The target was a bifunctional deaminase-reductase domain-containing protein from Halobacteria.

Target sequence: MSDLILYIAASVDGFIATPDGGVEWLDEFQQESGGANSDDGGYDEFFASVDCLVMGSRTYEQVLEFGAWPYEDRPTYVLTSRELPLADDAVSLVDEEPGELVADLRANHDRIWLVGGGALARSMLRANCVDELRLHLVPVMLGSGISLFGTDEPRRDLELLETTTRGGGLVELRYRIESATGR

Starting antibody Fv, with heavy chain (HC) and light chain (LC) each numbered sequentially: VH: QVQLVQSGAEVKKPGSSVKVSCKASGGTSSSYAFSWVRQAPGQGLEYLGEVNPFFSTANYNKKFKGRVTITADKSTSTAYMELSSLRSEDTAVYYCARGNPNEKYSYGGLAYWGQGTMVTVSS VL: DVVMTQSPLSLPVTLGQPASISCRSSQSKQEEYDGLFLNWFQQRPGQSPRRLIYKGSNRASGVPDRFSGSGSGTDFTLKISRVEAEDVGVYYCMQSLEKPPTFGQGTKLEIK

Co-folded model of the target and the binder:
Amino acid sequence: MSDLILYIAASVDGFIATPDGGVEWLDEFQQESGGANSDDGGYDEFFASVDCLVMGSRTYEQVLEFGAWPYEDRPTYVLTSRELPLADDAVSLVDEEPGELVADLRANHDRIWLVGGGALARSMLRANCVDELRLHLVPVMLGSGISLFGTDEPRRDLELLETTTRGGGLVELRYRIESATGR
Amino acid sequence: QVQLVQSGAEVKKPGSSVKVSCKASGGTSSSYAFSWVRQAPGQGLEYLGEVNPFFSTANYNKKFKGRVTITADKSTSTAYMELSSLRSEDTAVYYCARGNPNEKYSYGGLAYWGQGTMVTVSS
Amino acid sequence: DVVMTQSPLSLPVTLGQPASISCRSSQSKQEEYDGLFLNWFQQRPGQSPRRLIYKGSNRASGVPDRFSGSGSGTDFTLKISRVEAEDVGVYYCMQSLEKPPTFGQGTKLEIK
């Protein structure tokens, strides 16, 4: 049994980044909170539970830019047709359809973290590949930016698994994503 | 305007250790790693390693593995480089550096540089 | 480690004339990337390094148009179209494709 988990932060108005792809608003939130609860938003527990990672090429390039590879030895699959540097021995560049990659990974991994970005997340949602949404609502409205969810996407019903209030007004929502049918 | 301000010059004896600080101000995101580069007198540049203050992860040039420790304090936007078991060959100016968020996908990460910290190792 | 070899190591130039600095990588397996991981730095006398070029050809913020980077495969070039007095210093290339990042040995630019 294998889960593809979308673990991601968003503004209350549904954006994961500013229009230019920036995430400075997440840094600002953390600084303004002053490390108030010393709470990592449940990241350490989540990451400890993850067997492998899947991400798009733009997200991978941003991680390369930040430096000091953050994902330890977890196998990491980057969906791209481009040749990009390998940040770590655990990184594999993969030129497959997103649904095909996930199907292959489910054979060998129990918990797969879909890191992002927005385009890959939307593609996986359209393909009915995503099993769980773990959404961190940051108490900010950005007003514009890169949406987590696209327009004209198929309806998906969600089952609430857990809600957690974190420090600084951060709210974590965990949902099971169910296949909706029109019958 | 991003600024990186390093601690002052140090004179050390062989076998001791040194810890250099680098404080960032002026808008660099806490998600960007601090990198450390050194330059011996009259010599070129040598990369030591980096630390990501958000993830608390560090990568080291294997040449210095076991002697260098690079850490960060995200609440103060400050990185530290500690080099132990000092030798005369470690006499150098030590620089910290960071990326520029407006130069996206730059892969080099060395857009802004500190003023440098002279470390002199002499017996 | 990847060795970056600069040429020339010393470059006397007349004011207003062009200058060209070469950088060659010992690693060939990344030739298709067109220098995306190549950076150029300038270090003026007594100063910290300053990034001039990233991604092989992109000028960093505040860098004058007279600086340009080009190249592909293992061979890269920094050009200064018209050398000015403020351009005196040492120029370094750096690759960030293979760990650890490594610098060329430097090219000292001087005014004749």

All structures and effects on binding described here came from computation, not from experiment.

## Variant 1: HC A33F

HC A33F put a large ring in CDR-H1, where alanine had rested against target G67 and shared a backbone-to-backbone hydrogen bond with target F66. The edit was predicted to destabilize the complex severely, and the starting design remained the parent sequence. No reliable binding pose emerged. Backbones this close together probably left little room for a phenyl group.

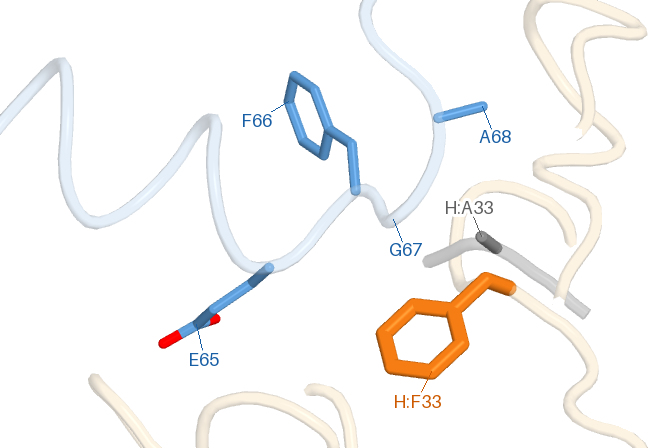
HC A33F beside target E65, F66, G67 and A68, with the old side chain gray, the new one orange and target residues blue. In every panel, a dashed line is a polar contact in that particular model; some don't hold up in repeat predictions, and the text doesn't count them.

## Variant 2: HC F55L

In CDR-H2, HC F55L replaced a ring that lay against target P70. A large destabilization was predicted, and the edit was dropped. The antibody could not be placed with confidence. Aromatic faces often stack well on proline, and branched leucine, though also hydrophobic, may have been a poor substitute for that flat surface.

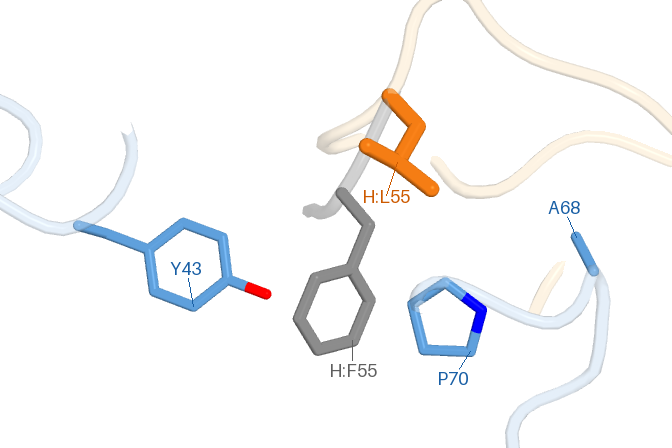
HC F55L, overlaid on the parent pose, with target Y43, A68 and P70.

## Variant 3: HC T57Y, HC S106K and LC Y33L

HC T57Y changed a CDR-H2 threonine that touched target P70 and hydrogen-bonded to the backbone of target A68. HC S106K replaced a CDR-H3 serine that grazed target E65. LC Y33L removed a CDR-L1 ring that contacted target E83 and L84 and hydrogen-bonded to the latter's backbone. Together they were predicted to destabilize the complex greatly, and none was kept. The pose was uncertain. Crowding at HC 57 or loss of the LC ring could have contributed, but the effects could not be separated.

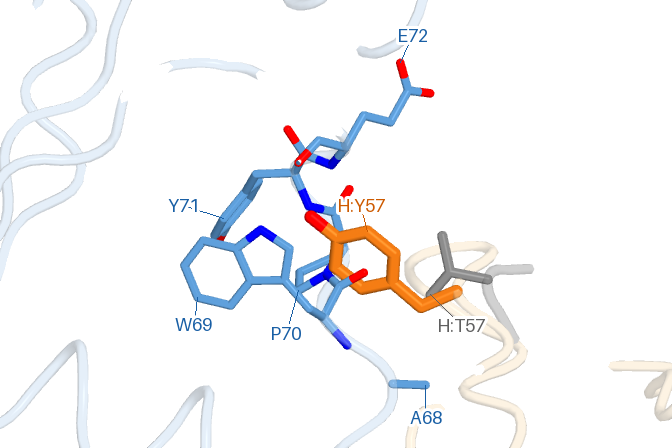
HC T57Y, overlaid on the parent pose, with target A68, W69, P70, Y71 and E72.

## Variant 4: HC Y107T

HC Y107T shortened a CDR-H3 residue that hydrogen-bonded to target E61 and leaned on target L64. This was predicted to destabilize the complex, so tyrosine stayed. There was no trustworthy pose to inspect, but threonine was probably too short to reach either partner.

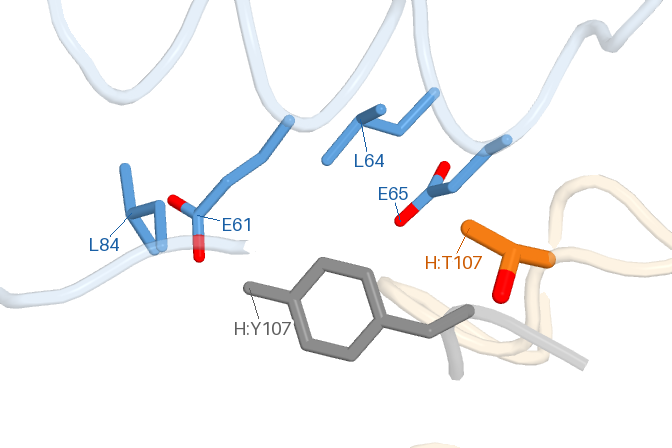
HC Y107T with target E61, L64, E65 and L84.

## Variant 5: HC K104R

HC K104R preserved the positive charge of a CDR-H3 residue that only brushed target D20, G22 and E65. Predicted stability was essentially unchanged, and the parent sequence stood. Arginine hydrogen-bonded to the backbones of target D20 and G21, and the HC S106 backbone gained a bond to target E65. However, HC F54 lost contact with target Q30, as did HC N59 with target A68. The gains and losses may have cancelled.

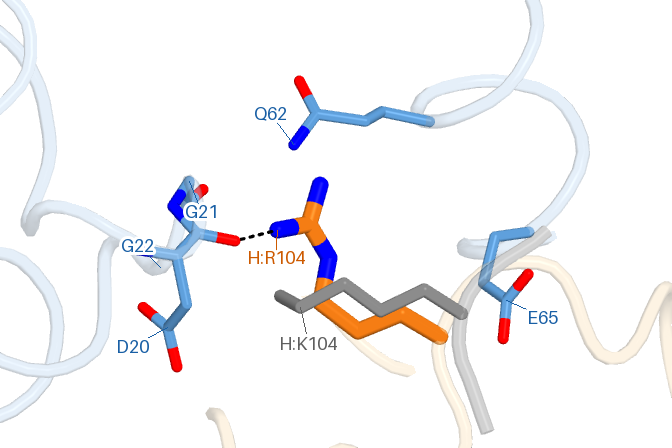
HC K104R with target D20, G21, G22, Q62 and E65.

## Variant 6: HC Y32R, S56G and L110F

HC Y32R replaced a CDR-H1 tyrosine that lay against target E65 and F66 and hydrogen-bonded to the glutamate. HC S56G in CDR-H2 and HC L110F in CDR-H3 altered residues with no lasting target contact. The set was predicted to destabilize the complex strongly and was discarded. No dependable pose was found. Losing the ring was a plausible cause, although the other edits could have changed loop shape.

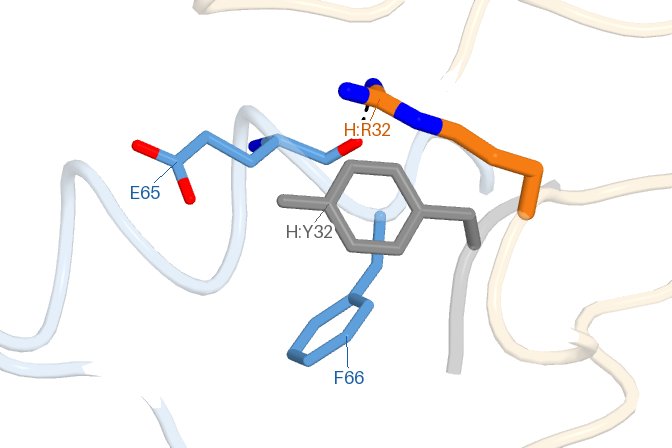
HC Y32R with target E65 and F66.

## Variant 7: HC A33L

HC A33L substituted leucine for the alanine beside target F66 and G67. The prediction was a much less stable complex, and alanine was retained. The binding pose was again unresolved. Because leucine fared as poorly as phenylalanine, bulk seemed a likelier problem than aromaticity.

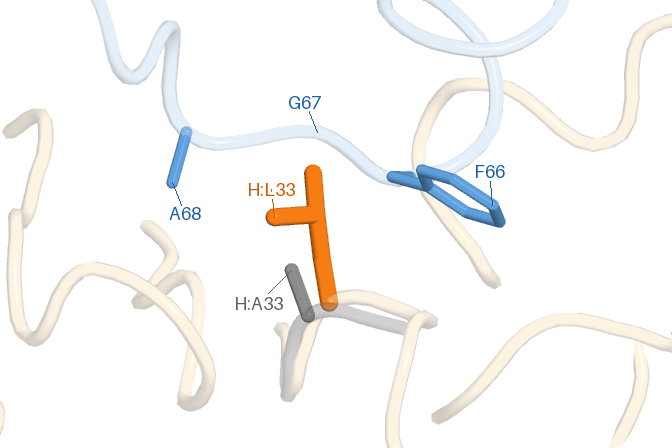
HC A33L, overlaid on the parent pose, with target F66, G67 and A68.

## Variant 8: HC S31Y, A33T and E103K

HC S31Y enlarged a CDR-H1 serine that hydrogen-bonded to target D27 and touched target F66. HC A33T added a branch beside target F66 and G67, while HC E103K reversed a CDR-H3 charge in faint contact with target E65. This combination was predicted to destabilize the complex sharply and was not carried forward. It yielded no credible pose. The earlier edits at HC 33 made threonine a suspect, without clearing the other two.

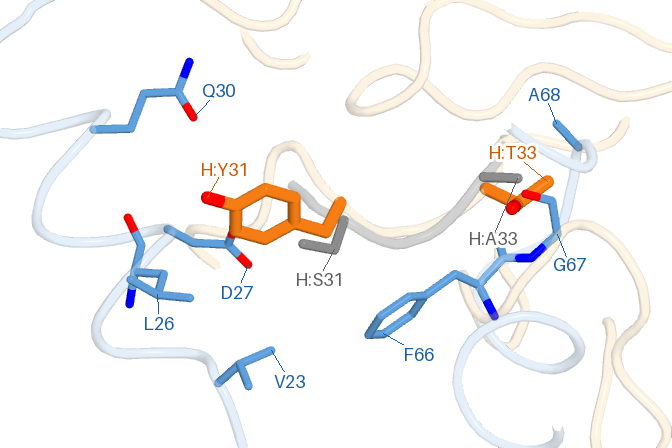
HC S31Y and A33T, overlaid on the parent pose, with target residues including D27, F66 and G67.

## Variant 9: LC Y33F

LC Y33F removed the hydroxyl from the tyrosine that contacted target E83 and L84 and hydrogen-bonded to the L84 backbone. It was predicted to stabilize the complex and entered the parent sequence. Phenylalanine kept both packing partners and added target P85, while HC F55 gained contact with target Y43. Freed from the geometry of a hydrogen bond, the ring may have settled more snugly.

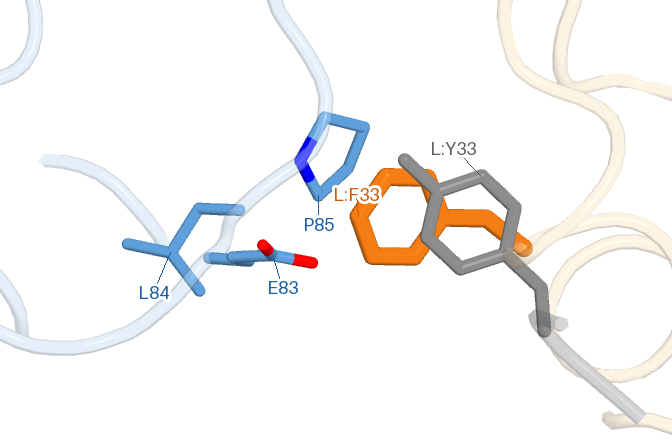
LC Y33F, with the previous binder overlaid on the new pose, beside target E83, L84 and P85.

## Variant 10: HC A33F

HC A33F recurred in the updated parent sequence, where alanine still met target G67 and the backbone of target F66. Once more it was predicted to destabilize the complex severely and was rejected. No reliable pose formed, suggesting that the LC edit had done nothing to relieve crowding here.

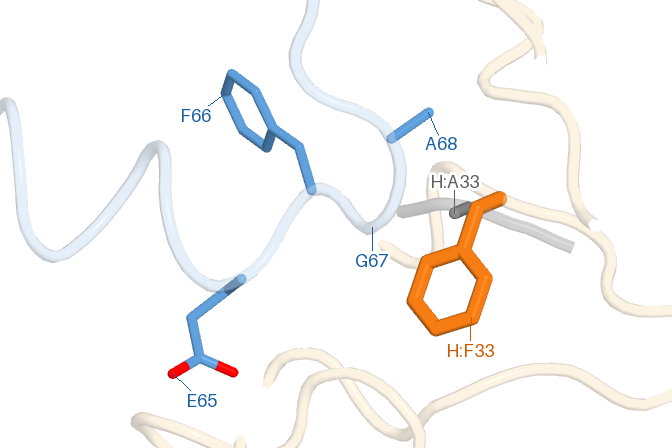
HC A33F with target E65, F66, G67 and A68.

## Variant 11: HC S31F

HC S31F exchanged the serine that bonded to target D27 and touched target F66 for a nonpolar ring. The complex was predicted to be more stable, and the edit joined LC Y33F in the parent sequence. The hydrogen bond disappeared, but phenylalanine nestled against target V23, L26, D27 and F66. Covering this largely hydrophobic patch probably outweighed a polar bond that water could replace. Its fit also suggested that bulk at HC 31 alone had not undone variant 8.

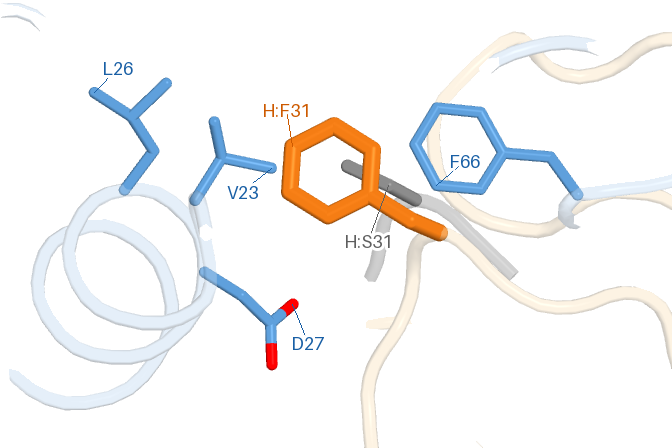
HC S31F with target V23, L26, D27 and F66.

## Variant 12: LC F33V

LC F33V put a small branched side chain in place of the ring spanning target E83, L84 and P85. Destabilization was predicted, so phenylalanine remained. Valine reached only target P85, and a hydrogen bond gained between HC Y32 and target E65 apparently did not compensate. This position seemed to need reach as well as hydrophobicity.

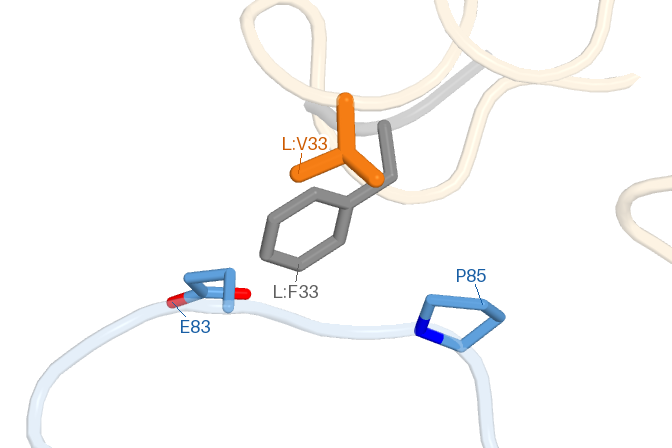
LC F33V, with the previous binder overlaid on the new pose, beside target E83 and P85.

## Variant 13: HC N52M, T57N and S106M

HC N52M replaced a CDR-H2 asparagine hydrogen-bonded to the backbone of target G67. HC T57N changed the threonine at target A68 and P70, and HC S106M changed a serine whose backbone bonded to target E65. Predicted stability hardly moved, and the parent sequence was kept.

HC M52 lay against target A68 and P70, HC N57 met target E72, and HC M106 merely skimmed target L64 and E65. The old hydrogen bonds at these positions vanished, as did one from HC E50 to target A68. HC F54 gained contact with target Y43, while HC Y105 left target E61. New packing may have roughly repaid the losses.

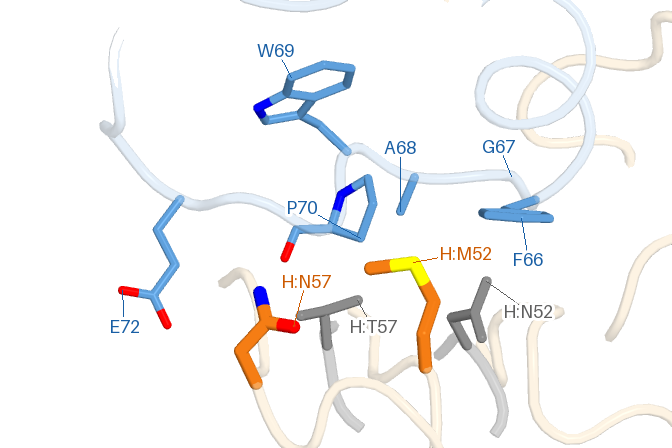
HC N52M and T57N with target residues including G67, A68, P70 and E72.

## Variant 14: HC E50Y, T57M and Y107K

HC E50Y and HC T57M replaced CDR-H2 residues that both hydrogen-bonded to the backbone of target A68 and touched target A68 and P70, respectively. HC Y107K put a charge where a ring had met target L64. The three were predicted to destabilize the complex heavily and were set aside. Without a dependable pose the cause stayed open, though crowding near target A68 and lost cover over target L64 were both plausible.

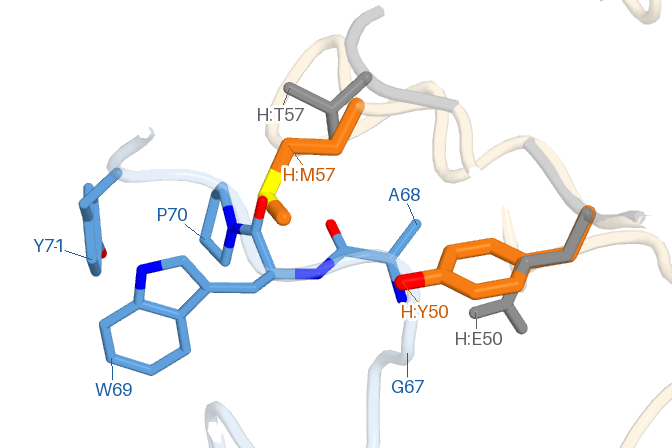
HC E50Y and T57M, overlaid on the parent pose, with target G67, A68, W69, P70 and Y71.

## Variant 15: HC Y107F

HC Y107F took the hydroxyl off a tyrosine whose only steady partner by then was target L64. The edit was predicted to leave stability about the same and was not adopted. Phenylalanine preserved that contact, and HC F54 gained one with target Q30. Set beside HC Y107T, this suggested that the ring mattered more than the hydroxyl.

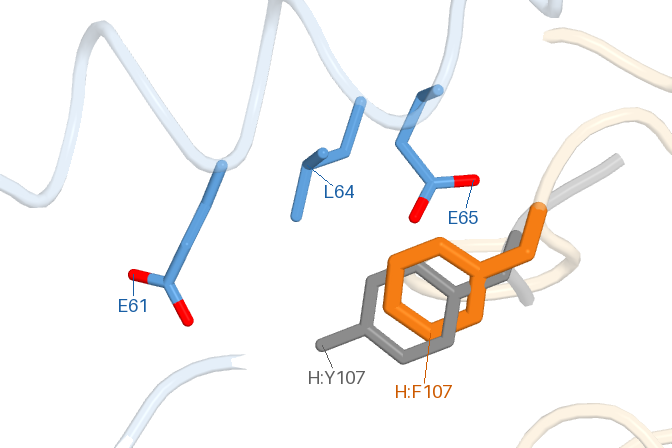
HC Y107F with target E61, L64 and E65.

## Variant 16: HC N52I, S56N and L110Y

HC N52I removed the asparagine bonded to the backbone of target G67, while HC S56N and HC L110Y changed residues with no persistent target contact. Together they were predicted to stabilize the complex, and all three were kept.

Isoleucine fitted against target F66, A68 and P70, whereas HC N56 and Y110 still lacked steady contacts. The HC T57 hydrogen bond moved from the backbone of target A68 to that of P70, and HC N59 gained one to the backbone of target W69. HC E50 lost its bond to target A68, and HC Y32 its contact with target F66. Nonpolar packing at HC 52 may have helped, but no variant isolated it, methionine there had been part of a neutral set, and the other edits could have reshaped the loops.

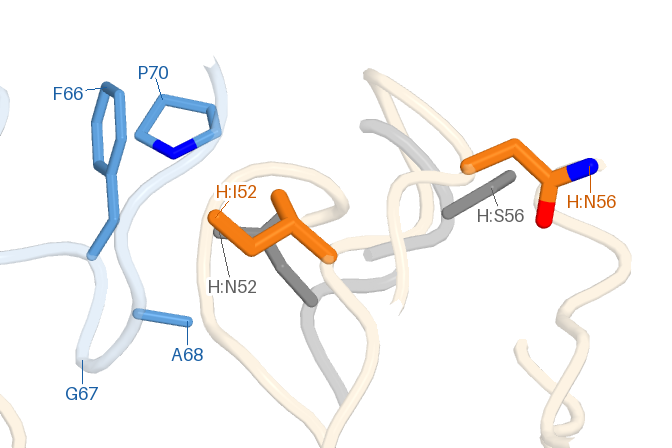
HC N52I and S56N with target F66, G67, A68 and P70.

## The resulting design

Variant 16 was the best overall, with a confidently modelled interface and a complex predicted to be far more stable than the starting one. It carried HC S31F, N52I, S56N and L110Y, together with LC Y33F.

Final sequence: VH: QVQLVQSGAEVKKPGSSVKVSCKASGGTSSFYAFSWVRQAPGQGLEYLGEVIPFFNTANYNKKFKGRVTITADKSTSTAYMELSSLRSEDTAVYYCARGNPNEKYSYGGYAYWGQGTMVTVSS VL: DVVMTQSPLSLPVTLGQPASISCRSSQSKQEEFDGLFLNWFQQRPGQSPRRLIYKGSNRASGVPDRFSGSGSGTDFTLKISRVEAEDVGVYYCMQSLEKPPTFGQGTKLEIK

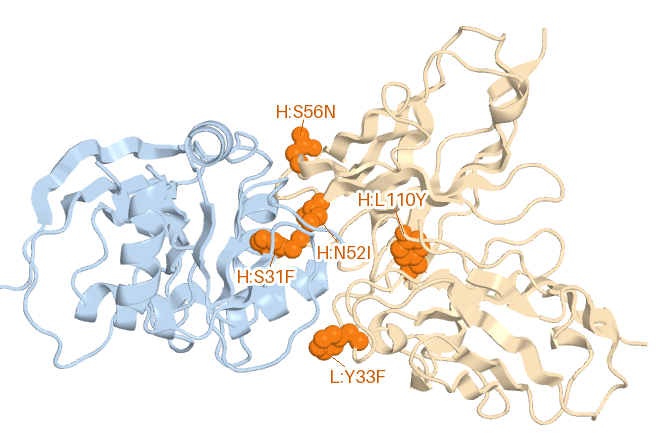
The whole final complex, with the target pale blue, the binder pale orange and side chains that differ from the start as orange spheres.

The predictions favored nonpolar cover around a close backbone contact. They favored phenylalanine at HC 31 over target V23, L26 and F66, at HC 55 against target P70 and nearby aromatics, and at LC 33 across target E83 to P85. Either tyrosine or phenylalanine served at HC 107 against target L64. Isoleucine suited HC 52, at least alongside its companion edits. Hydrogen bonds from HC S29 and S30 to target D27, and from HC T57 and N59 to the target backbone, completed the modelled site, though none was tested alone.

Above all, the predictions favored keeping HC 33 as small as alanine, where its backbone met that of target F66. They argued against bulk there, and against trading the rings at HC 55, HC 107 or LC 33 for smaller, nonaromatic side chains.